The target is the bacterial mRNA interferase YafQ: MYTLRMQGKFKRDLKLCAKRGYDMSLMWYAAGMLYETGILPPMYLTHRLKGKFSGYYECHITPDWLLIWYISGNEIVFVSTGTHSDLLDR

The starting nanobody, numbered sequentially rather than by an antibody scheme, is: QWQLVESGGGLVQAGGSLRLSCTASGFTVRNHLMGWYRQTAGNEREWVAFINGQGATKYADSVKGRFTISRDNAKNTVYLQMNSLKPEDTAVYYCATIVFPDILKFEPRRYWGQGTPVTVSS

Here is the predicted structure of the unmutated complex.
């Protein structure tokens, strides 16, 4: 089982998702599975990011709702979450 | 008040099958991450299987292909179908749910049933 940690950006992203009326239970399903096992079922389409984000993982909470994290030792660090547009916006 | 009640455990011969049930009260299994765990004497509880509200499932390698987790939302019940049982599957089986009471703290909590014992004899 892992220790979970959130970056400041992730906390802000969660608040935005909640304000938009997203079903936050879907986020907790993924977080709970990562907490217990560090991996997700195939439906989440987990993959490693490349380039400047090498070492990070991305999955799809829903087709347009992304979750980004990395693993450091026994710690899962949540980096960001939101739509493709949110994560690509300046 | 949230409760989880397991049933269906018992004594079975190796190669046999059992179906465990976990009935929830105080919350809806459809809306929660539900899991089965097992524990042998002197050891930590071991995760066996998950089913989430979207129907996604995951299994521990030691039971993959032999065990199936499912749920019946109308009965508010989660099942563990255990086939091709081995003596190594002997344990107390626990139903659990994982919740995040405060969305900003990421502090998961597990709620446990009281367990149902399973003995697999050779």
């Amino acid at each position: 089982m892992y220790t979970l940690r959130m970056q400041g950006k992730f906390k802000r992203d969660l608040k935005l998702c909640a304000k938009r009326g997203y079903d936050m239970s879907l986020m907790w399903y993924a977080a709970g599975m990562l907490y217990e096992t560090g991996i997700l079922p195939p439906m989440y389409l987990t993959h490693r990011l490349k380039g400047k984000f090498s070492g990070y993982y991305e999955c799809h909470i829903t087709p347009d709702w992304l979750l980004i994290w990395y693993i450091s030792g026994n710690e899962i660090v949540f980096v960001s979450t939101g739509t493709h547009s949110d994560l690509l916006d300046r | 008040q949230w409760q989880l009640v397991e049933s269906g455990g018992g004594l079975v011969q190796a190669g046999g099958s059992l179906r465990l049930s976990c009935t929830a009260s105080g919350f809806t299994v459809r809306n929660h991450l539900m899991g089965w765990y097992r524990q042998t004497a002197g050891n930590e509880r071991e995760w066996v299987a998950f089913i989430n509200g979207q129907g996604a499932t995951k299994y521990a390698d030691s039971v993959k292909g032999r065990f199936t987790i499912s749920r019946d939302n109308a009965k508010n019940t989660v099942y563990l179908q255990m086939n091709s049982l081995k003596p190594e599957d002997t344990a107390v089986y626990y139903c659990a749910t994982i919740v995040f009471p405060d969305i900003l703290k990421f502090e998961p909590r597990r709620y446990w049933g009281q367990g149902t014992p399973v003995t697999v004899s050779s």

All structures and binding effects here come from computation, not experiment.

Round 1 makes two edits to the binder, R30P in CDR1 and F106E in CDR3. R30 only grazes target Y29, while F106 sits among target L4, M6, F10, W28, A31 and F78. Predicted binding is about unchanged, and the starting design remains the incumbent. E106 lies against target R5 and M6 and forms a salt bridge with target K11, which also gains a backbone hydrogen bond from binder L104. Binder F100 picks up target M6, and the backbone hydrogen bond to target Y29 passes from binder N31 to P30. These gains may offset the lost aromatic packing.

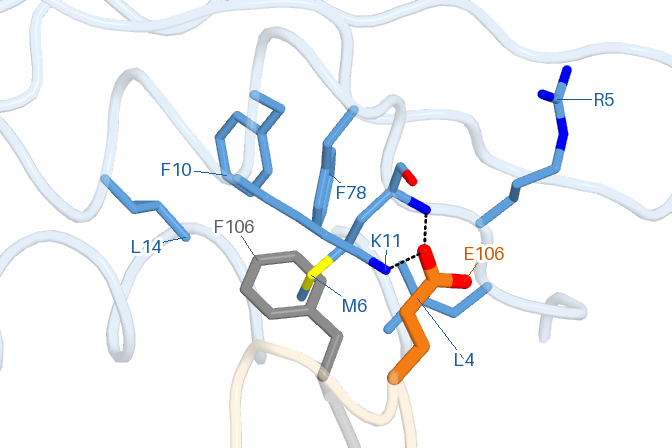
F106E is shown with the old side chain in gray, the new one in orange, and target residues including R5, M6, F10 and K11 in blue. Here and below, any dashes link polar atoms that lie close in one sampled model; the discussion ignores those that don't recur across predictions.

Round 2 pairs R30Y with L33Q in CDR1. R30 is at the edge of target Y29, and L33 rests on target G32 and M33. The variant underperforms in silico. It yields no reliable pose, so the cause is uncertain, though a polar amide may be a poor substitute for leucine on this nonpolar patch.

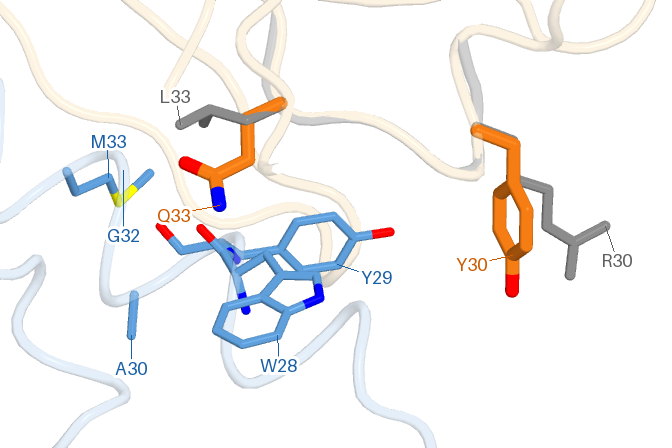
L33Q and R30Y are laid onto the earlier design's pose, near target Y29, G32 and M33.

Round 3 combines L33Y with F50K. L33 covers target G32 and M33, and F50, in CDR2, meets target M33 and E36. Predicted binding is much weaker. The complex cannot be modelled with confidence. Tyrosine may crowd the target helix, or lysine may fail to replace the ring's packing, but the two effects cannot be separated.

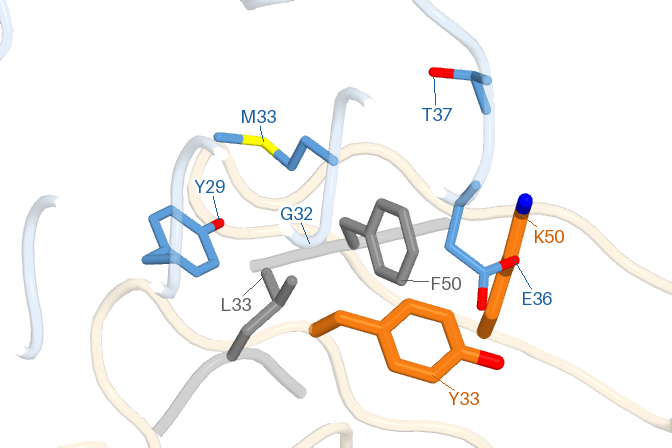
L33Y and F50K appear beside target G32, M33, E36 and T37.

Round 4 tries I103Y in CDR3, where the isoleucine touches target W28. The variant ranks better and becomes the incumbent. Y103 keeps that contact and extends to target L14, while binder I98 gains packing against target G32 and Y35. The larger, flat side chain probably covers more of the hydrophobic surface between two target helices.

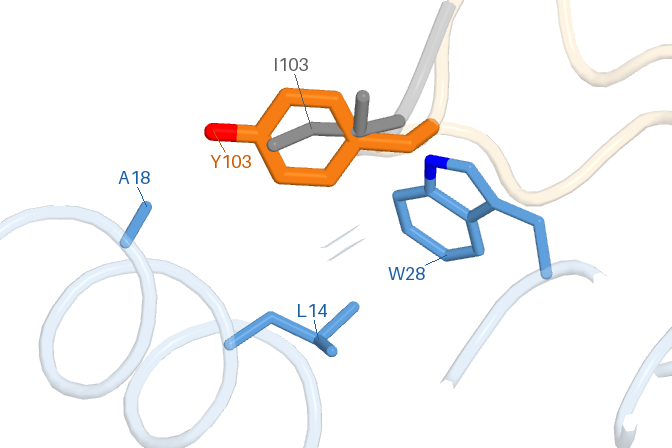
I103Y is shown with target L14, A18 and W28.

Round 5 introduces L33T and F106P. L33 lies on target G32 and M33, and F106 fills the hydrophobic pocket around target M6, F10 and F78, now also touching target L14. Together the edits are predicted to weaken binding greatly. No dependable pose emerges. Both shrink a packing side chain, and proline also restricts the CDR3 backbone, so either could be responsible.

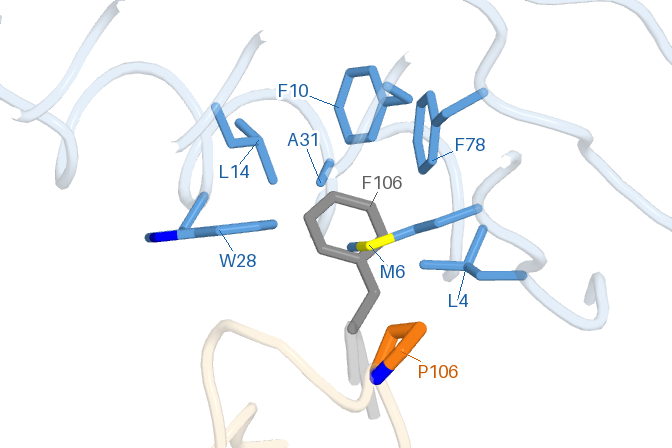
F106P is shown among target L4, M6, F10, L14, W28, A31 and F78.

Round 6 makes the edit Q54D in CDR2. The glutamine lies along target L26, Y29 and M43 and hydrogen bonds to target Y44. This design ranks worse than the incumbent. D54 loses the hydrogen bond and only brushes the other residues, which suggests that aspartate is too short, and perhaps too polar, for this largely hydrophobic spot.

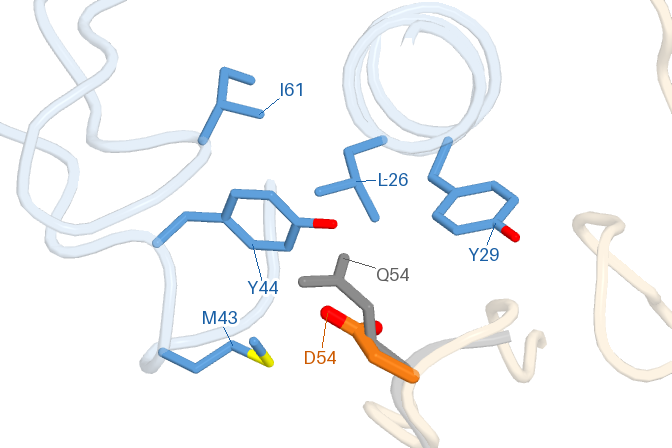
Q54D appears with target L26, Y29, M43 and Y44.

Round 7 brings together Q54G and F106L. Q54 contacts target L26, Y29, M43 and Y44, and F106 occupies the pocket around target F10. The pair underperforms in silico by a wide margin. There is no trustworthy pose to inspect. Glycine removes a side chain outright and leucine offers less surface than phenylalanine, so lost packing at either site is plausible.

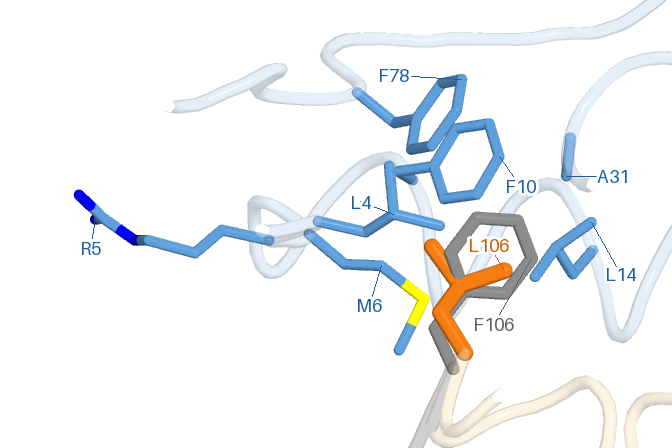
F106L is drawn with target residues including M6, F10, L14 and F78.

Round 8 tests Y103L, replacing the tyrosine that spans target L14 and W28. The edit is predicted to diminish binding sharply. The variant's placement on the target is uncertain. Loss of the ring may contribute, but the contacts do not explain why leucine fares so poorly where the original isoleucine was tolerated.

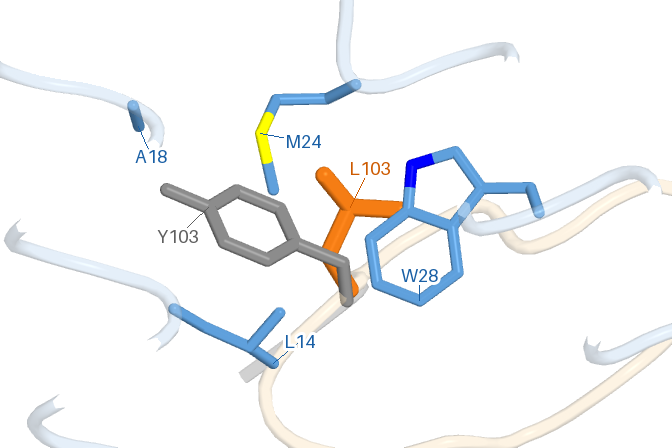
Y103L is shown near target L14, A18, M24 and W28.

Round 9 makes the edit H32I in CDR1, at a histidine that only skims target Y29. Predicted binding is weaker. I32 makes the same marginal contact, so the interface offers no explanation. An effect on the shape of the loop is one possibility.

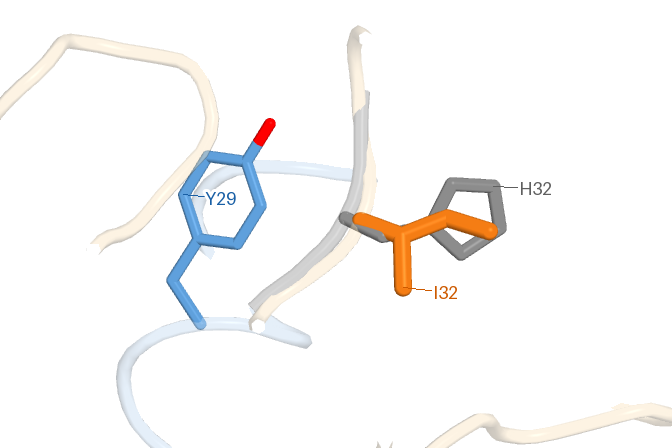
H32I appears next to target Y29.

Round 10 tries L33E alone, at the leucine that covers target G32 and M33. The variant ranks far worse. Although no reliable pose is available, this single edit shows that position 33 is sensitive. A carboxylate would probably be costly to bury here, and it might also be repelled by nearby target E36.

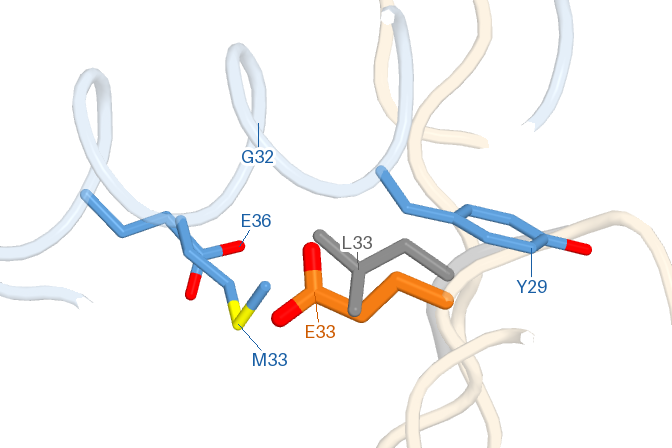
L33E is shown with target Y29, G32, M33 and E36.

Round 11 combines Q54L and Y103W. Q54 lies against target L26, Y29 and M43 and hydrogen bonds to target Y44, while Y103 meets target L14 and W28. The variant outperforms the incumbent in silico, and both edits are carried forward. L54 keeps the packing without the hydrogen bond, W103 adds target K15 and A18 to the tyrosine's contacts, and binder R110 loses touch with target M1. The broader indole and the nonpolar leucine both seem suited to their surroundings, but neither can be credited alone.

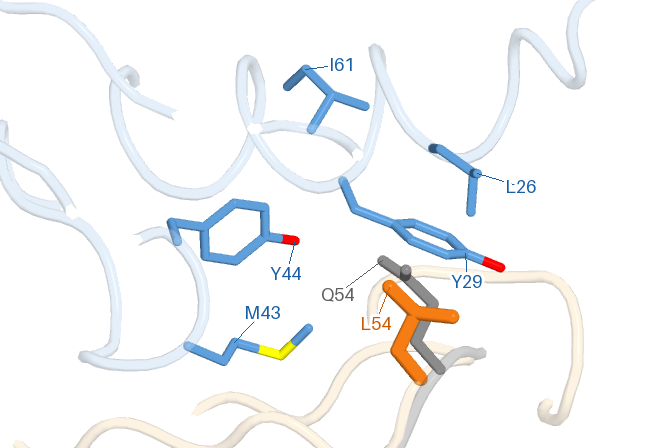
Q54L is drawn beside target L26, Y29, M43 and Y44.

Round 12 introduces P108M in CDR3, where the proline sits against target L4 and Y35. This is predicted to weaken binding severely. The model gives no firm pose. Proline may hold the loop in a shape that presents its neighbours to the target, something a long, flexible methionine is unlikely to do.

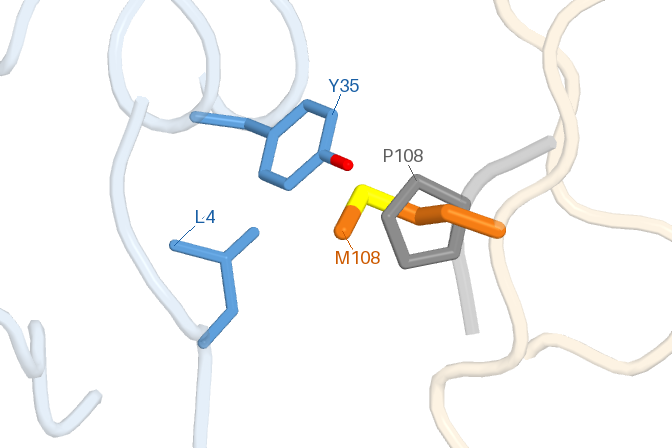
P108M appears with target L4 and Y35.

Round 13 tests R110N, also in CDR3. The arginine leans on target Y35 and forms a salt bridge with target E36. Predicted binding is far weaker. The new contacts cannot be assigned reliably, but asparagine is neutral and much shorter, and may be unable to reach either partner.

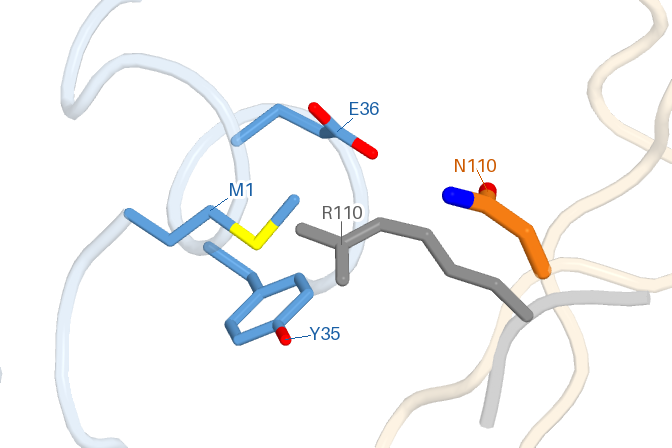
R110N is shown near target M1, Y35 and E36.

Round 14 tries R110H, replacing the same arginine at target Y35 and E36. The variant ranks about level with the incumbent, which keeps R110. H110 contacts target M1 and Y35 and hydrogen bonds to target E36, which binder W47 now touches as well. The salt bridge thus appears replaceable, provided the side chain still supplies packing and a polar partner for the carboxylate.

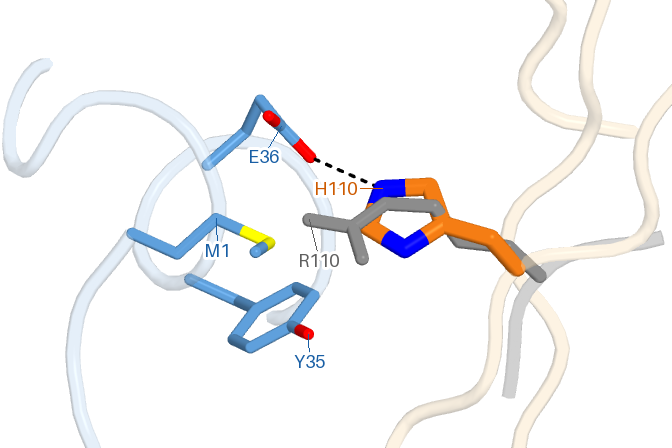
R110H is shown near target M1, Y35 and E36.

Round 15 makes the edit L54N, at the leucine nestled against target L26, Y29 and M43. The design underperforms in silico. N54 makes only glancing contact with target L26 and Y29. As with aspartate, a short polar side chain seems unable to fill a site that both glutamine and leucine can pack into.

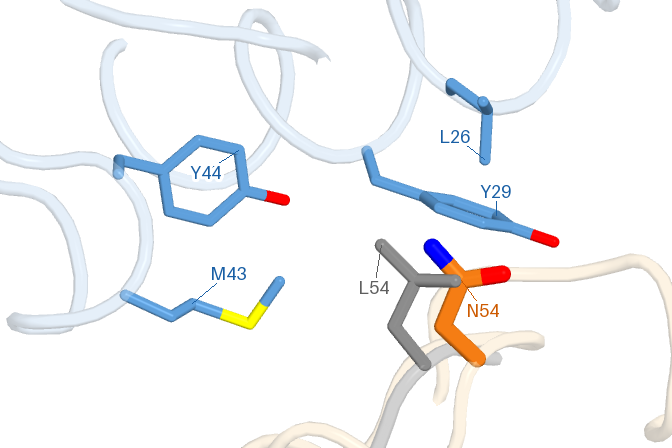
L54N appears beside target L26, Y29, M43 and Y44.

Round 16 introduces G53S in CDR2, where the glycine hardly meets target Y29. The edit is predicted to diminish binding greatly. No credible pose results, and so slight an original contact does not account for the loss. The turn may need backbone angles that favor glycine, or it may have no room for a side chain.

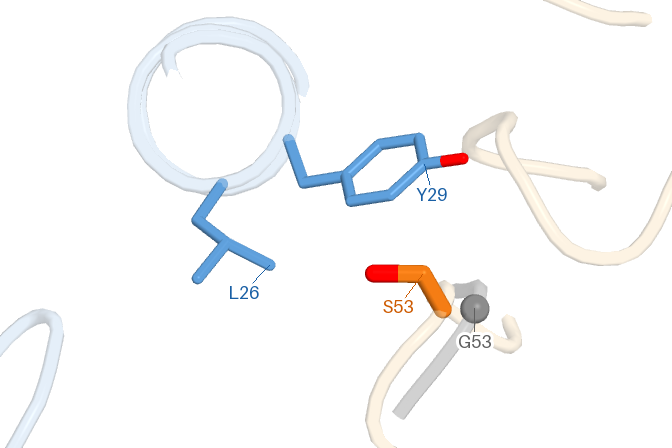
G53S is drawn with target L26 and Y29.

Round 17 pairs I98Y with R110F in CDR3. I98 touches target G32, Y35 and E36, and R110 rests on target Y35 while pairing with the charge of target E36. The variant ranks far below the incumbent. Its bound geometry is unresolved. Two new rings may crowd the same stretch of helix, and phenylalanine cannot hydrogen bond to the carboxylate as arginine and histidine do, but each edit's share is unknown.

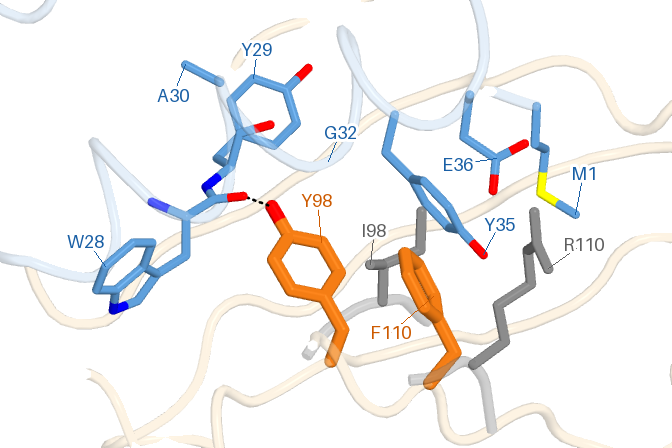
I98Y and R110F are shown with target residues including G32, Y35 and E36.

Round 18 tests K58L in CDR2, where the lysine lies across target I39 and P41. The edit is predicted to strengthen binding greatly, and the variant becomes the incumbent. L58 keeps those contacts and adds target T37. Binder W47 and F50 gain packing on target E36, while binder I98 loses it and binder N52 parts from target M33. Leucine probably suits this nonpolar patch because it covers the surface without bringing a charge that needs water.

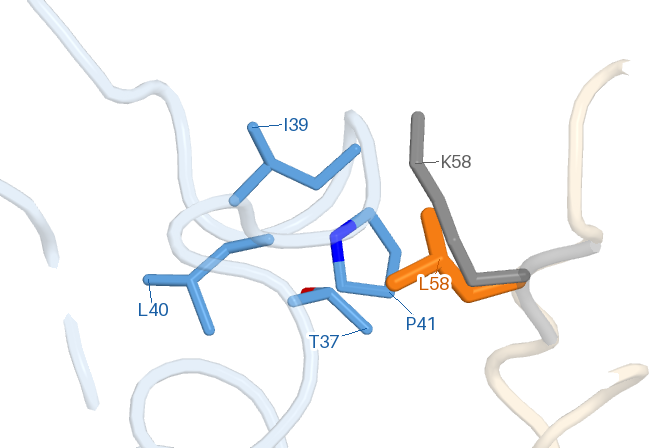
K58L appears with target T37, I39, L40 and P41.

The best design overall carries Q54L, K58L and I103W relative to the starting nanobody, and its predicted binding is far stronger, with a confidently modelled interface. Its sequence is: QWQLVESGGGLVQAGGSLRLSCTASGFTVRNHLMGWYRQTAGNEREWVAFINGLGATLYADSVKGRFTISRDNAKNTVYLQMNSLKPEDTAVYYCATIVFPDWLKFEPRRYWGQGTPVTVSS

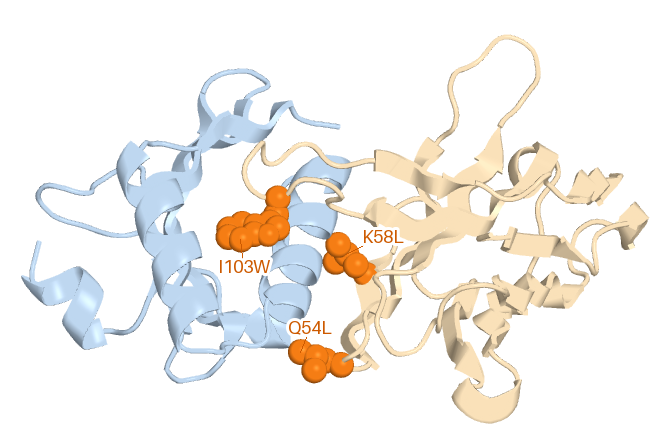
The whole final complex is shown with the target in pale blue, the binder in pale orange, and the side chains that differ from the start as orange spheres.

Against YafQ, the predictions favor broad hydrophobic coverage with a few polar anchors. In CDR3, they favor a large aromatic at binder position 103, spanning target L14 and W28, and proline at 108. Binder I98, F100 and F106 cover the adjoining surface. Phenylalanine fills the pocket at 106 well, although a glutamate paired with target K11 holds level in the company of R30P. In CDR2, they favor leucine at 58 against target T37, I39 and P41, the largest gain from a single edit. Position 54 is best served by a side chain that can pack on target L26, Y29 and M43, such as leucine or glutamine.

Between these patches, binder L33 and F50 cover target M33. The modelled polar anchors are binder N52 at target Y44, and binder Y37 and R110 at target E36, with histidine a comparable choice at 110. The predictions argue against a negative charge at 33, short polar residues at 54, leucine at 103 and asparagine at 110. They also favor keeping binder H32 and G53, where the edits tried are costly even though these residues scarcely touch the target.